Minibinder design against a DUF1871 domain-containing protein

The target is a DUF1871 domain-containing protein from Bacteroidota, possibly a single domain of it.

Target sequence: MNEELIEKVKQILTEWNPLGDYASEVEDLNNYETEAIDILFYLNKKSSVERINKVMVEIVSDAFGLLDDFEDTLQYAEKIKKSLNE

Starting binder sequence: SLAEEVIEIIEEVIELAEEYKELAEENPELSYYIRAVEKIIKWAEKKKEAVENGEYSEKEKELLEFVLKYLKRRYEKMVEFAENN

The predicted pose of the binder on its target:
Amino acid sequence: MNEELIEKVKQILTEWNPLGDYASEVEDLNNYETEAIDILFYLNKKSSVERINKVMVEIVSDAFGLLDDFEDTLQYAEKIKKSLNE
Amino acid sequence: SLAEEVIEIIEEVIELAEEYKELAEENPELSYYIRAVEKIIKWAEKKKEAVENGEYSEKEKELLEFVLKYLKRRYEKMVEFAENN
Repeated sequence: MNEELIEKVKQILTEWNPLGDYASEVEDLNNYETEAIDILFYLNKKSSVERINKVMVEIVSDAFGLLDDFEDTLQYAEKIKKSLNE
Repeated sequence: SLAEEVIEIIEEVIELAEEYKELAEENPELSYYIRAVEKIIKWAEKKKEAVENGEYSEKEKELLEFVLKYLKRRYEKMVEFAENN
């Protein structure tokens, strides 16, 4: 885990925008930095897209107290997988 | 008053974020979180100044309650990590 990888995951989480209406306030707060670090603690270069998706959704849901089924999250998990292998 | 309620929440946010920062500083495995929590403290201090200057609302109170709940969840996890490892 390094600062460059953390920034890539932060950008992916910002693109996903799970908080919607709170997005601008999250940008001022820490712009998903804590969540990016949490996610990367559980992953490595061998992690499957499906595992990455599960980890990503569970950590974000738990961090912000969300209970929603998020749609189309696999595309963001694929971007994280790509970042891990760069 | 609404202003007093908002300031009390902000002070709780700052106190909790400082405790979280101290815990992260004491545990090398948590060092990556220090920068994130410092941003929260700086943000909360700016909000306190704004409220003292008359800038407050129910929306701002709701935002601060959300941030406080977020920090409580983070802190509890970090305490459990420190106690179990």

All structures and binding outcomes here are computed predictions, and none has been measured.

The first variant, A36L/F66L/R73P, ranks worse than the starting binder, which is the initial parent sequence. In the parent, A36 rests against target E33, F66 lies on target Y22 and F64, and R73 hydrogen-bonds to the backbone of target D62 and A63. Proline cannot reach those backbone groups and may distort helix 3, but the variant has no reliable placement on the target, so the cause is uncertain.

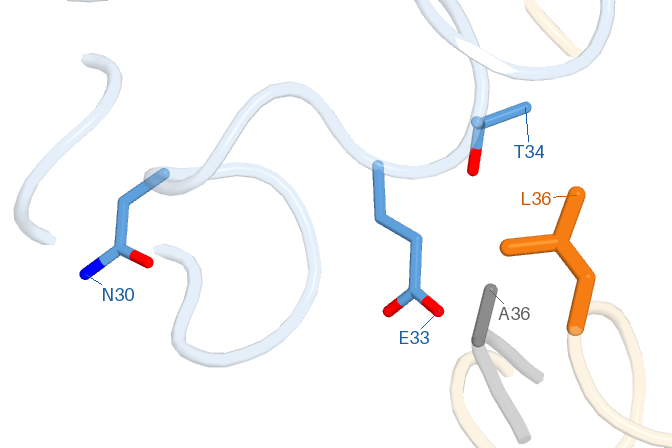
A36L beside target N30, E33 and T34, with the old side chain in gray, the new one in orange and target residues in blue. These views use one predicted model apiece and draw its polar contacts as dashes; some don't hold up in repeat predictions, and the text doesn't count them.

Y33H/F66M/Y70V is predicted to impair binding. The parent's Y33 covers target T34, I37 and F41 and hydrogen-bonds to D38, while its Y70 covers target A63 and F64 and hydrogen-bonds to E35. Each tyrosine thus supplies both a broad ring and a polar tip. The variant's position is unresolved, plausibly because the smaller replacements cannot do both jobs.

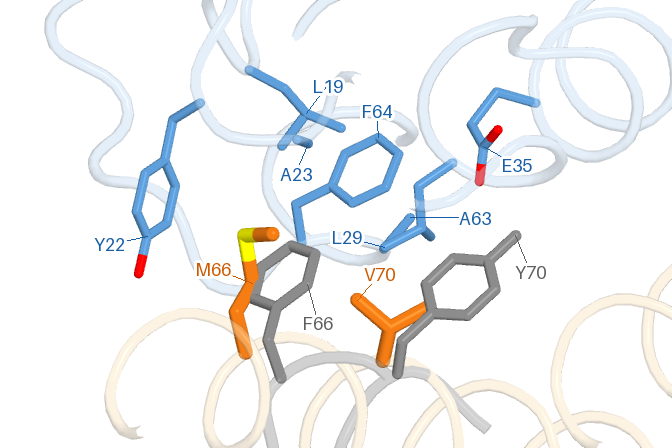
Y70V and F66M with target Y22, E35, A63 and F64.

With K39E/Y70R, the modelled interaction gets weaker and no dependable complex emerges. Binder K39 forms a salt bridge with target E33, though it also lies near the like-charged K10. Glutamate would turn that bridge into a repulsion, and arginine at 70 may be a poor substitute for a ring against target F64.

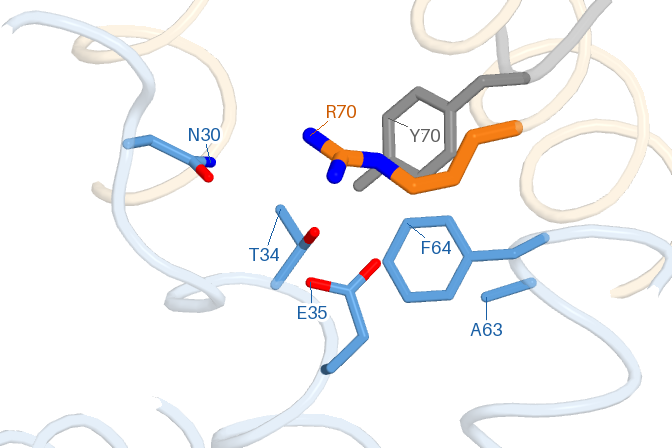
Y70R with target E35, A63 and F64.

Y32E/Y33L/L63P is predicted to be deleterious. In the parent, Y32 lies across target M1, I6 and I37 and hydrogen-bonds to the M1 backbone, and L63 touches target E25. The variant cannot be placed with confidence. Likely liabilities include a charge on a nonpolar patch, the missing hydroxyl at 33 and a proline within helix 3.

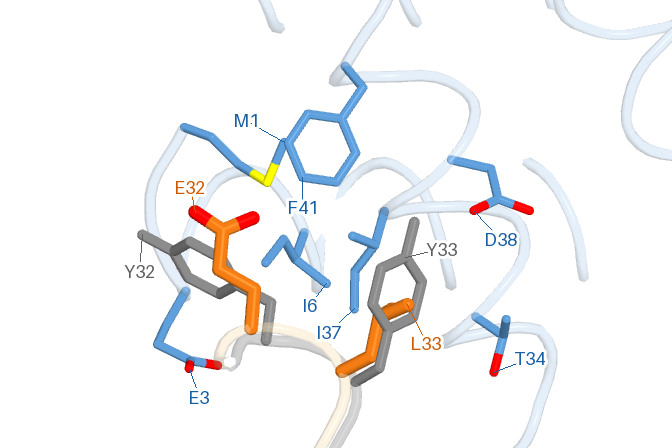
Y32E and Y33L, overlaid on the parent's pose, with target M1, I6, I37, D38 and F41.

E29Q/Y70H ranks worse, with an uncertain binding geometry. Binder E29 only grazes target F41, so the loss of Y70 is the likelier cause, although the edits are not separated. Histidine is aromatic but may be too short to span target E35 and F64.

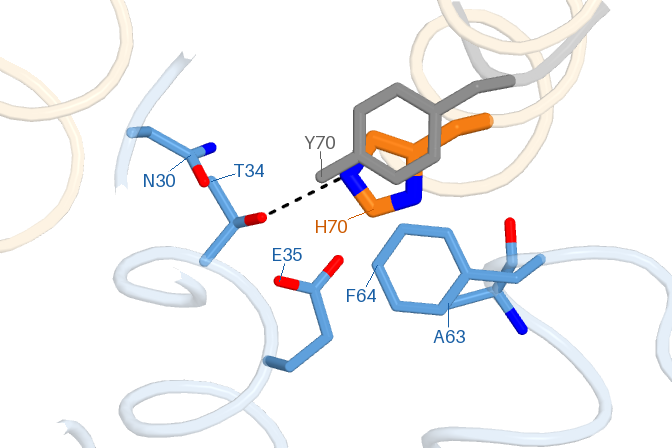
Y70H with target E35, A63 and F64.

Y33H/L63N/R73W is predicted to diminish binding. It shrinks the ring facing target I37 and F41, makes the contact with target E25 polar, and removes the guanidinium group that binds the backbone of target D62 and A63. Without a trustworthy model of the complex, these effects cannot be told apart.

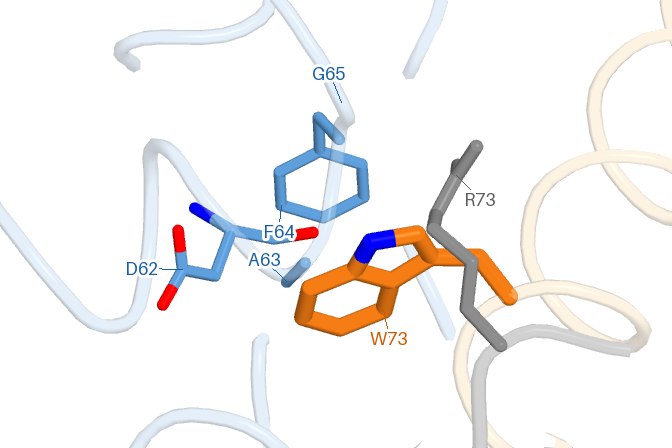
R73W with target D62, A63, F64 and G65.

For Y20L/F66M/Y70L, the modelled interaction is weaker and the binder finds no settled position. Its Y20 has only marginal contact with target T34, whereas F66 and Y70 both lean on target F64. The result suggests that hydrophobicity alone may not replace these rings.

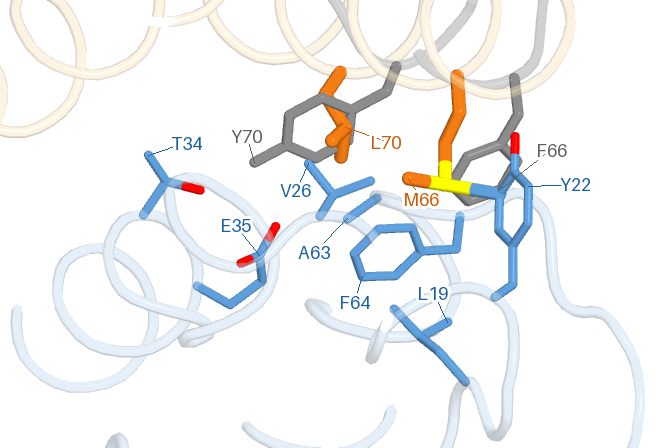
Y70L and F66M with target Y22, E35, A63 and F64.

E60Q/R74Q is predicted to improve binding and becomes the parent sequence. Binder position 60 has no consistent target contact before or after. R74 touches target T34 and forms a salt bridge with D38, and Q74 gives these up to rest on target A63. Elsewhere, binder A36 gains a backbone hydrogen bond to target N30, K39 reaches N30 as well, and Y32 meets target N2, while V67 leaves target L29. A small shift in seating may outweigh the lost bridge, but neither edit can be credited alone.

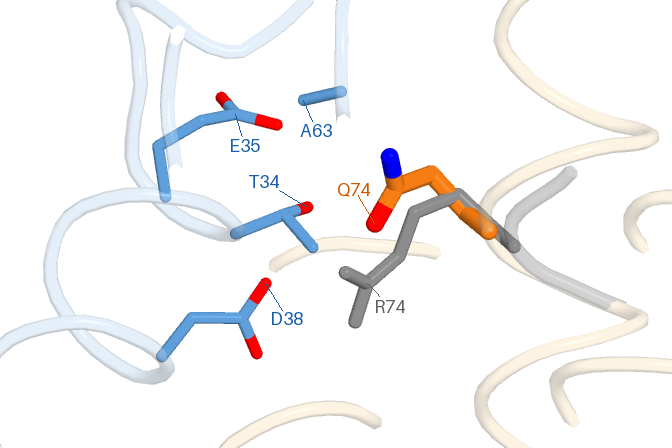
R74Q with target T34, E35, D38 and A63.

A36P/K39S/K69A ranks far better and is carried forward. Binder P36 loses alanine's backbone hydrogen bond but fits against target N30, E33 and I37. S39 gives up the salt bridge to target E33, escapes the nearby positive charge of target K10, and hydrogen-bonds to the backbone of target L29 while still touching N30. Binder V67 regains target L29, Y32 leaves target N2, and position 69 stays out of steady contact. Compact side chains probably let helix 2 sit snugly against this target loop, though the edits are only tested together.

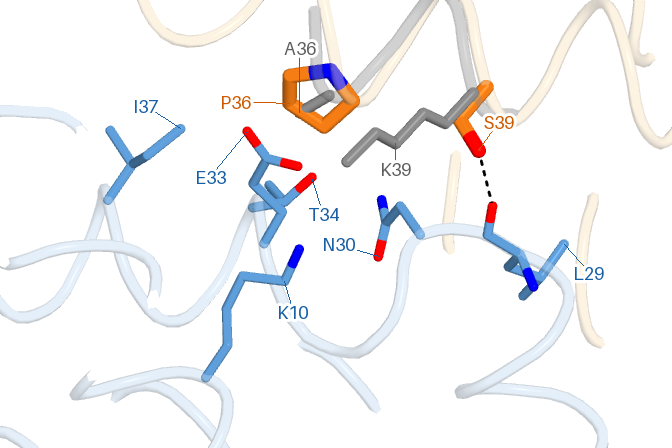
A36P and K39S with target K10, L29, N30, E33 and I37.

Y32L/V67T/Y70F is predicted to impair binding severely, and no credible pose results. The edits remove the hydroxyls that bond to target M1 and E35, and put a polar group where valine meets target L29. Phenylalanine keeps the ring at 70, but that is not enough in this combination.

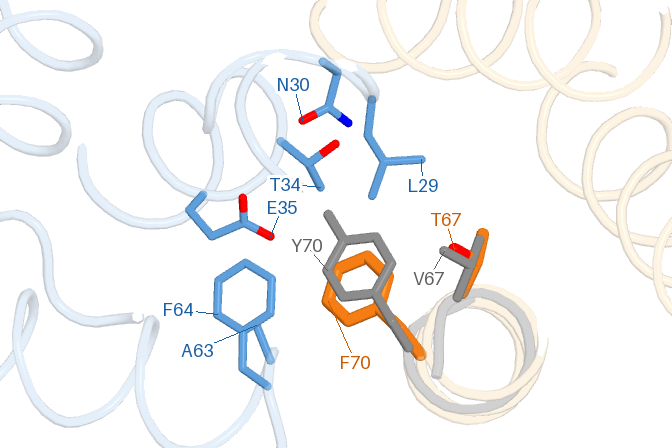
Y70F and V67T, overlaid on the parent's pose, with target L29, E35, A63 and F64.

With Y32F/I40T, the modelled interaction gets much weaker. Phenylalanine cannot hydrogen-bond to the target M1 backbone, and threonine is smaller and more polar than I40, which in this parent only brushes target L29 and N30. The variant's placement is too uncertain to show which matters more.

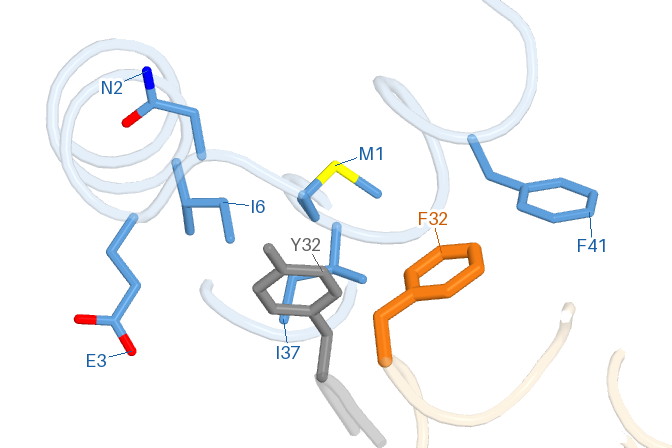
Y32F with target M1, I6 and I37.

Y32F/S39R/K77R ranks far worse. Binder F32 still covers target M1, I6 and I37 but loses the hydrogen bond. R39 trades serine's bond to the target L29 backbone for one to the N30 backbone, and brings positive charge back near target K10. Binder P36 slips off target I37, while R77 keeps the salt bridge that K77 makes with target D38 in this parent. Positions 32 and 39 are therefore the likelier sources of the loss.

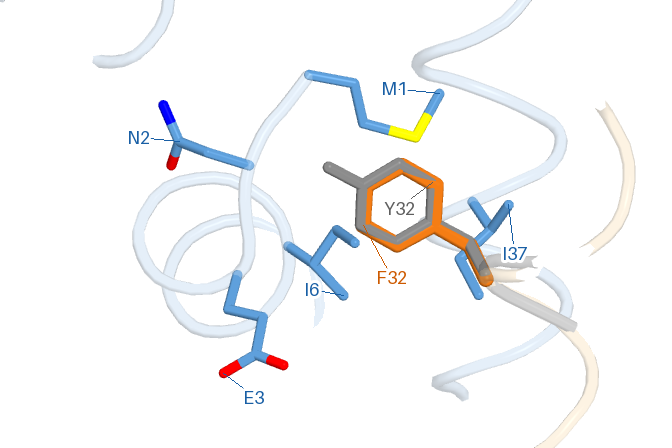
Y32F with target M1, N2, E3, I6 and I37.

S39Y/L63K is predicted to diminish binding sharply, leaving the complex poorly defined. A bulky ring at 39 probably cannot reproduce serine's close approach to the target L29 backbone. Lysine at 63 could in principle pair with target E25, which L63 touches, but no net benefit appears.

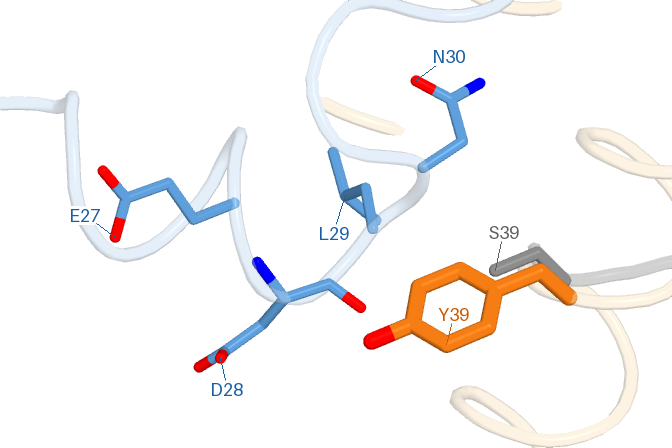
S39Y, overlaid on the parent's pose, with target D28, L29 and N30.

V67Y/Q74V is predicted to be strongly deleterious. Binder V67 sits against target L29, whereas Q74 now only skims target T34, E35, D38 and A63. Crowding by tyrosine at 67 is a reasonable guess, with no reliable structure to confirm it.

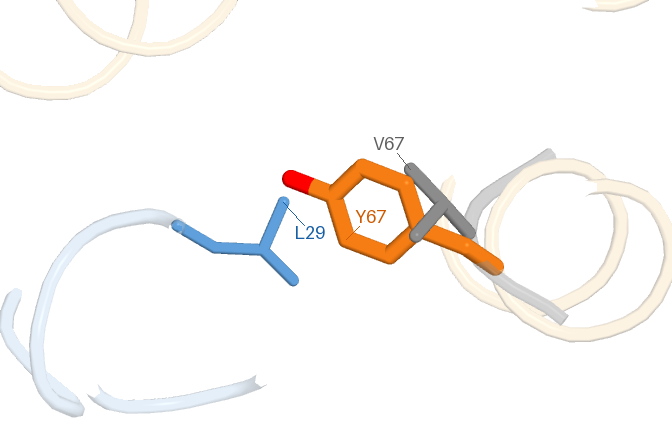
V67Y, overlaid on the parent's pose, with target L29.

Y32L/Q74I ranks far worse. Binder L32 keeps target M1 and I37 but loses I6 and the backbone hydrogen bond. I74 settles on target T34 and binder R73 on target A63, while P36 loses target I37 and K77 loses its salt bridge to target D38. Every replacement tried at 32 lacks the tyrosine's pairing of ring and hydroxyl, which suggests that it matters, although none is tested alone.

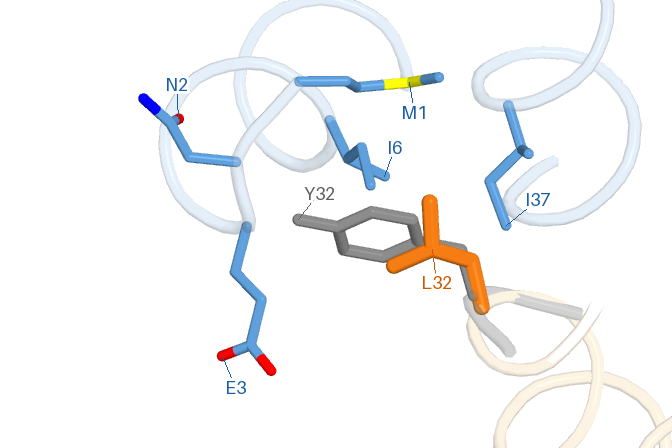
Y32L with target M1, I6 and I37.

S39T/Y70H makes the modelled interaction much weaker, with no convincing docked arrangement. Threonine keeps a hydroxyl, but its extra methyl may crowd target L29 and N30. Histidine at 70 again shortens the side chain that links target E35 and F64.

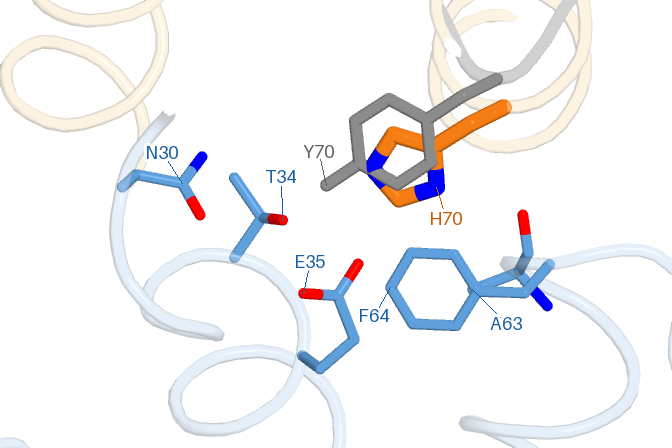
Y70H with target N30, E35, A63 and F64.

V13I/M78K is predicted to boost binding and becomes the parent sequence. Neither original residue has a steady target contact, and I13 makes none, but K78 forms a salt bridge with target D38. Binder K59 also pairs with target E25, S39 adds a hydrogen bond to the target D28 backbone, and Y70 adds one to target N30, while P36 leaves target I37. Lysine suits this acidic surface and is the more direct explanation, though I13 could contribute through the binder's own packing.

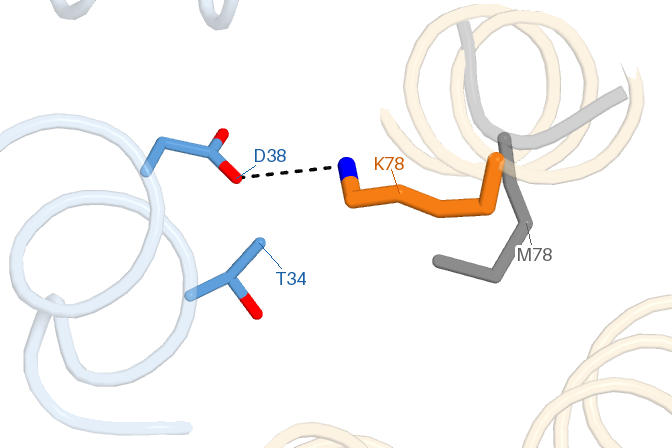
M78K with target T34 and D38.

I40F/W43H is predicted to impair binding greatly. In the parent, I40 and W43 both press on target L29, and W43 also covers target D28. Enlarging one and shrinking the other probably spoils that fit, but the variant has no well-supported pose to check.

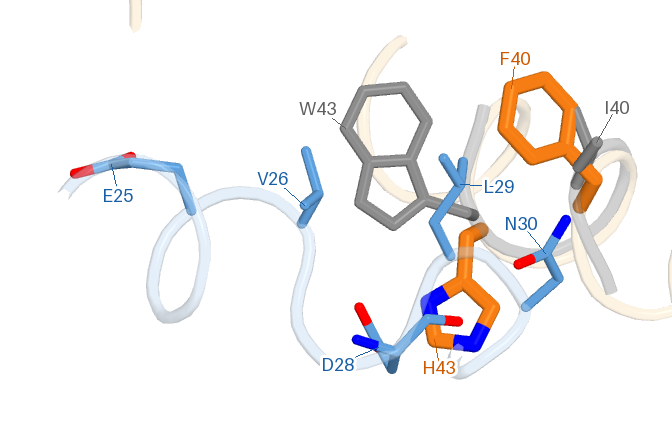
W43H and I40F, overlaid on the parent's pose, with target D28, L29 and N30.

I40L/K77Y ranks worse. Binder L40 loses isoleucine's contact with target L29 and only grazes D28. Y77 hydrogen-bonds to target Y42 in place of the salt bridge that K77 now makes with target D62. Binder P36 also leaves target N30, and S39 loses its bonds to the backbone of target D28 and L29, suggesting that helix 2 has loosened from the loop.

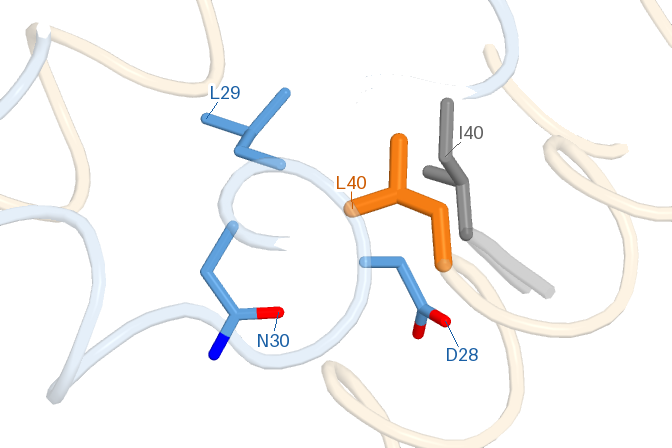
I40L with target D28, L29 and N30.

The best design carries V13I/A36P/K39S/E60Q/K69A/R74Q/M78K. It ranks far better than the start, and its interface is predicted with confidence.

Final binder sequence: SLAEEVIEIIEEIIELAEEYKELAEENPELSYYIRPVESIIKWAEKKKEAVENGEYSEKQKELLEFVLAYLKRQYEKKVEFAENN

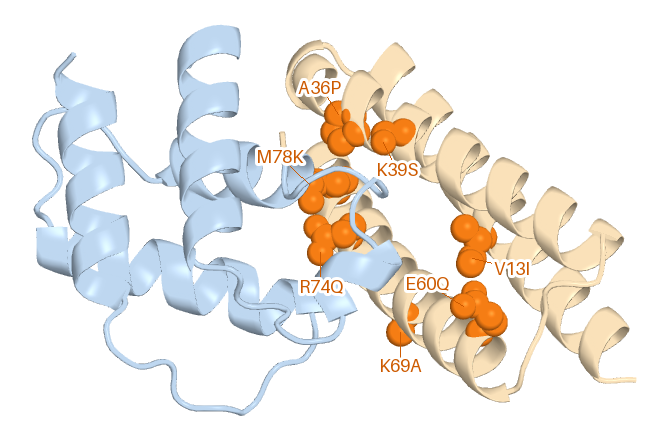
The final complex, with the target in pale blue, the binder in pale orange and side chains that differ from the start as orange spheres.

The predictions favor a binder with tyrosines at 32, 33 and 70, each combining nonpolar contact with hydrogen bonding: Y32 at target M1, I6 and I37, Y33 at target I37, D38 and F41, and Y70 at target N30, E35 and F64. Binder F66 adds a ring against target L19 and F64. The target loop from D28 to N30 appears to suit compact P36 and S39, with I40, W43 and V67 around its L29. Positive binder residues complement the acidic surface, with R35 at target E7 and E33, K46 at D28, K59 at E25, K77 at D62 and K78 at D38, while binder R73 holds the backbone of target D62 and A63.

The predictions disfavor variants that replace those tyrosines, enlarge position 39, reshape the side chains around target L29 or put proline at 63 or 73. Because every variant combines edits, these preferences are inferences from patterns across the variants.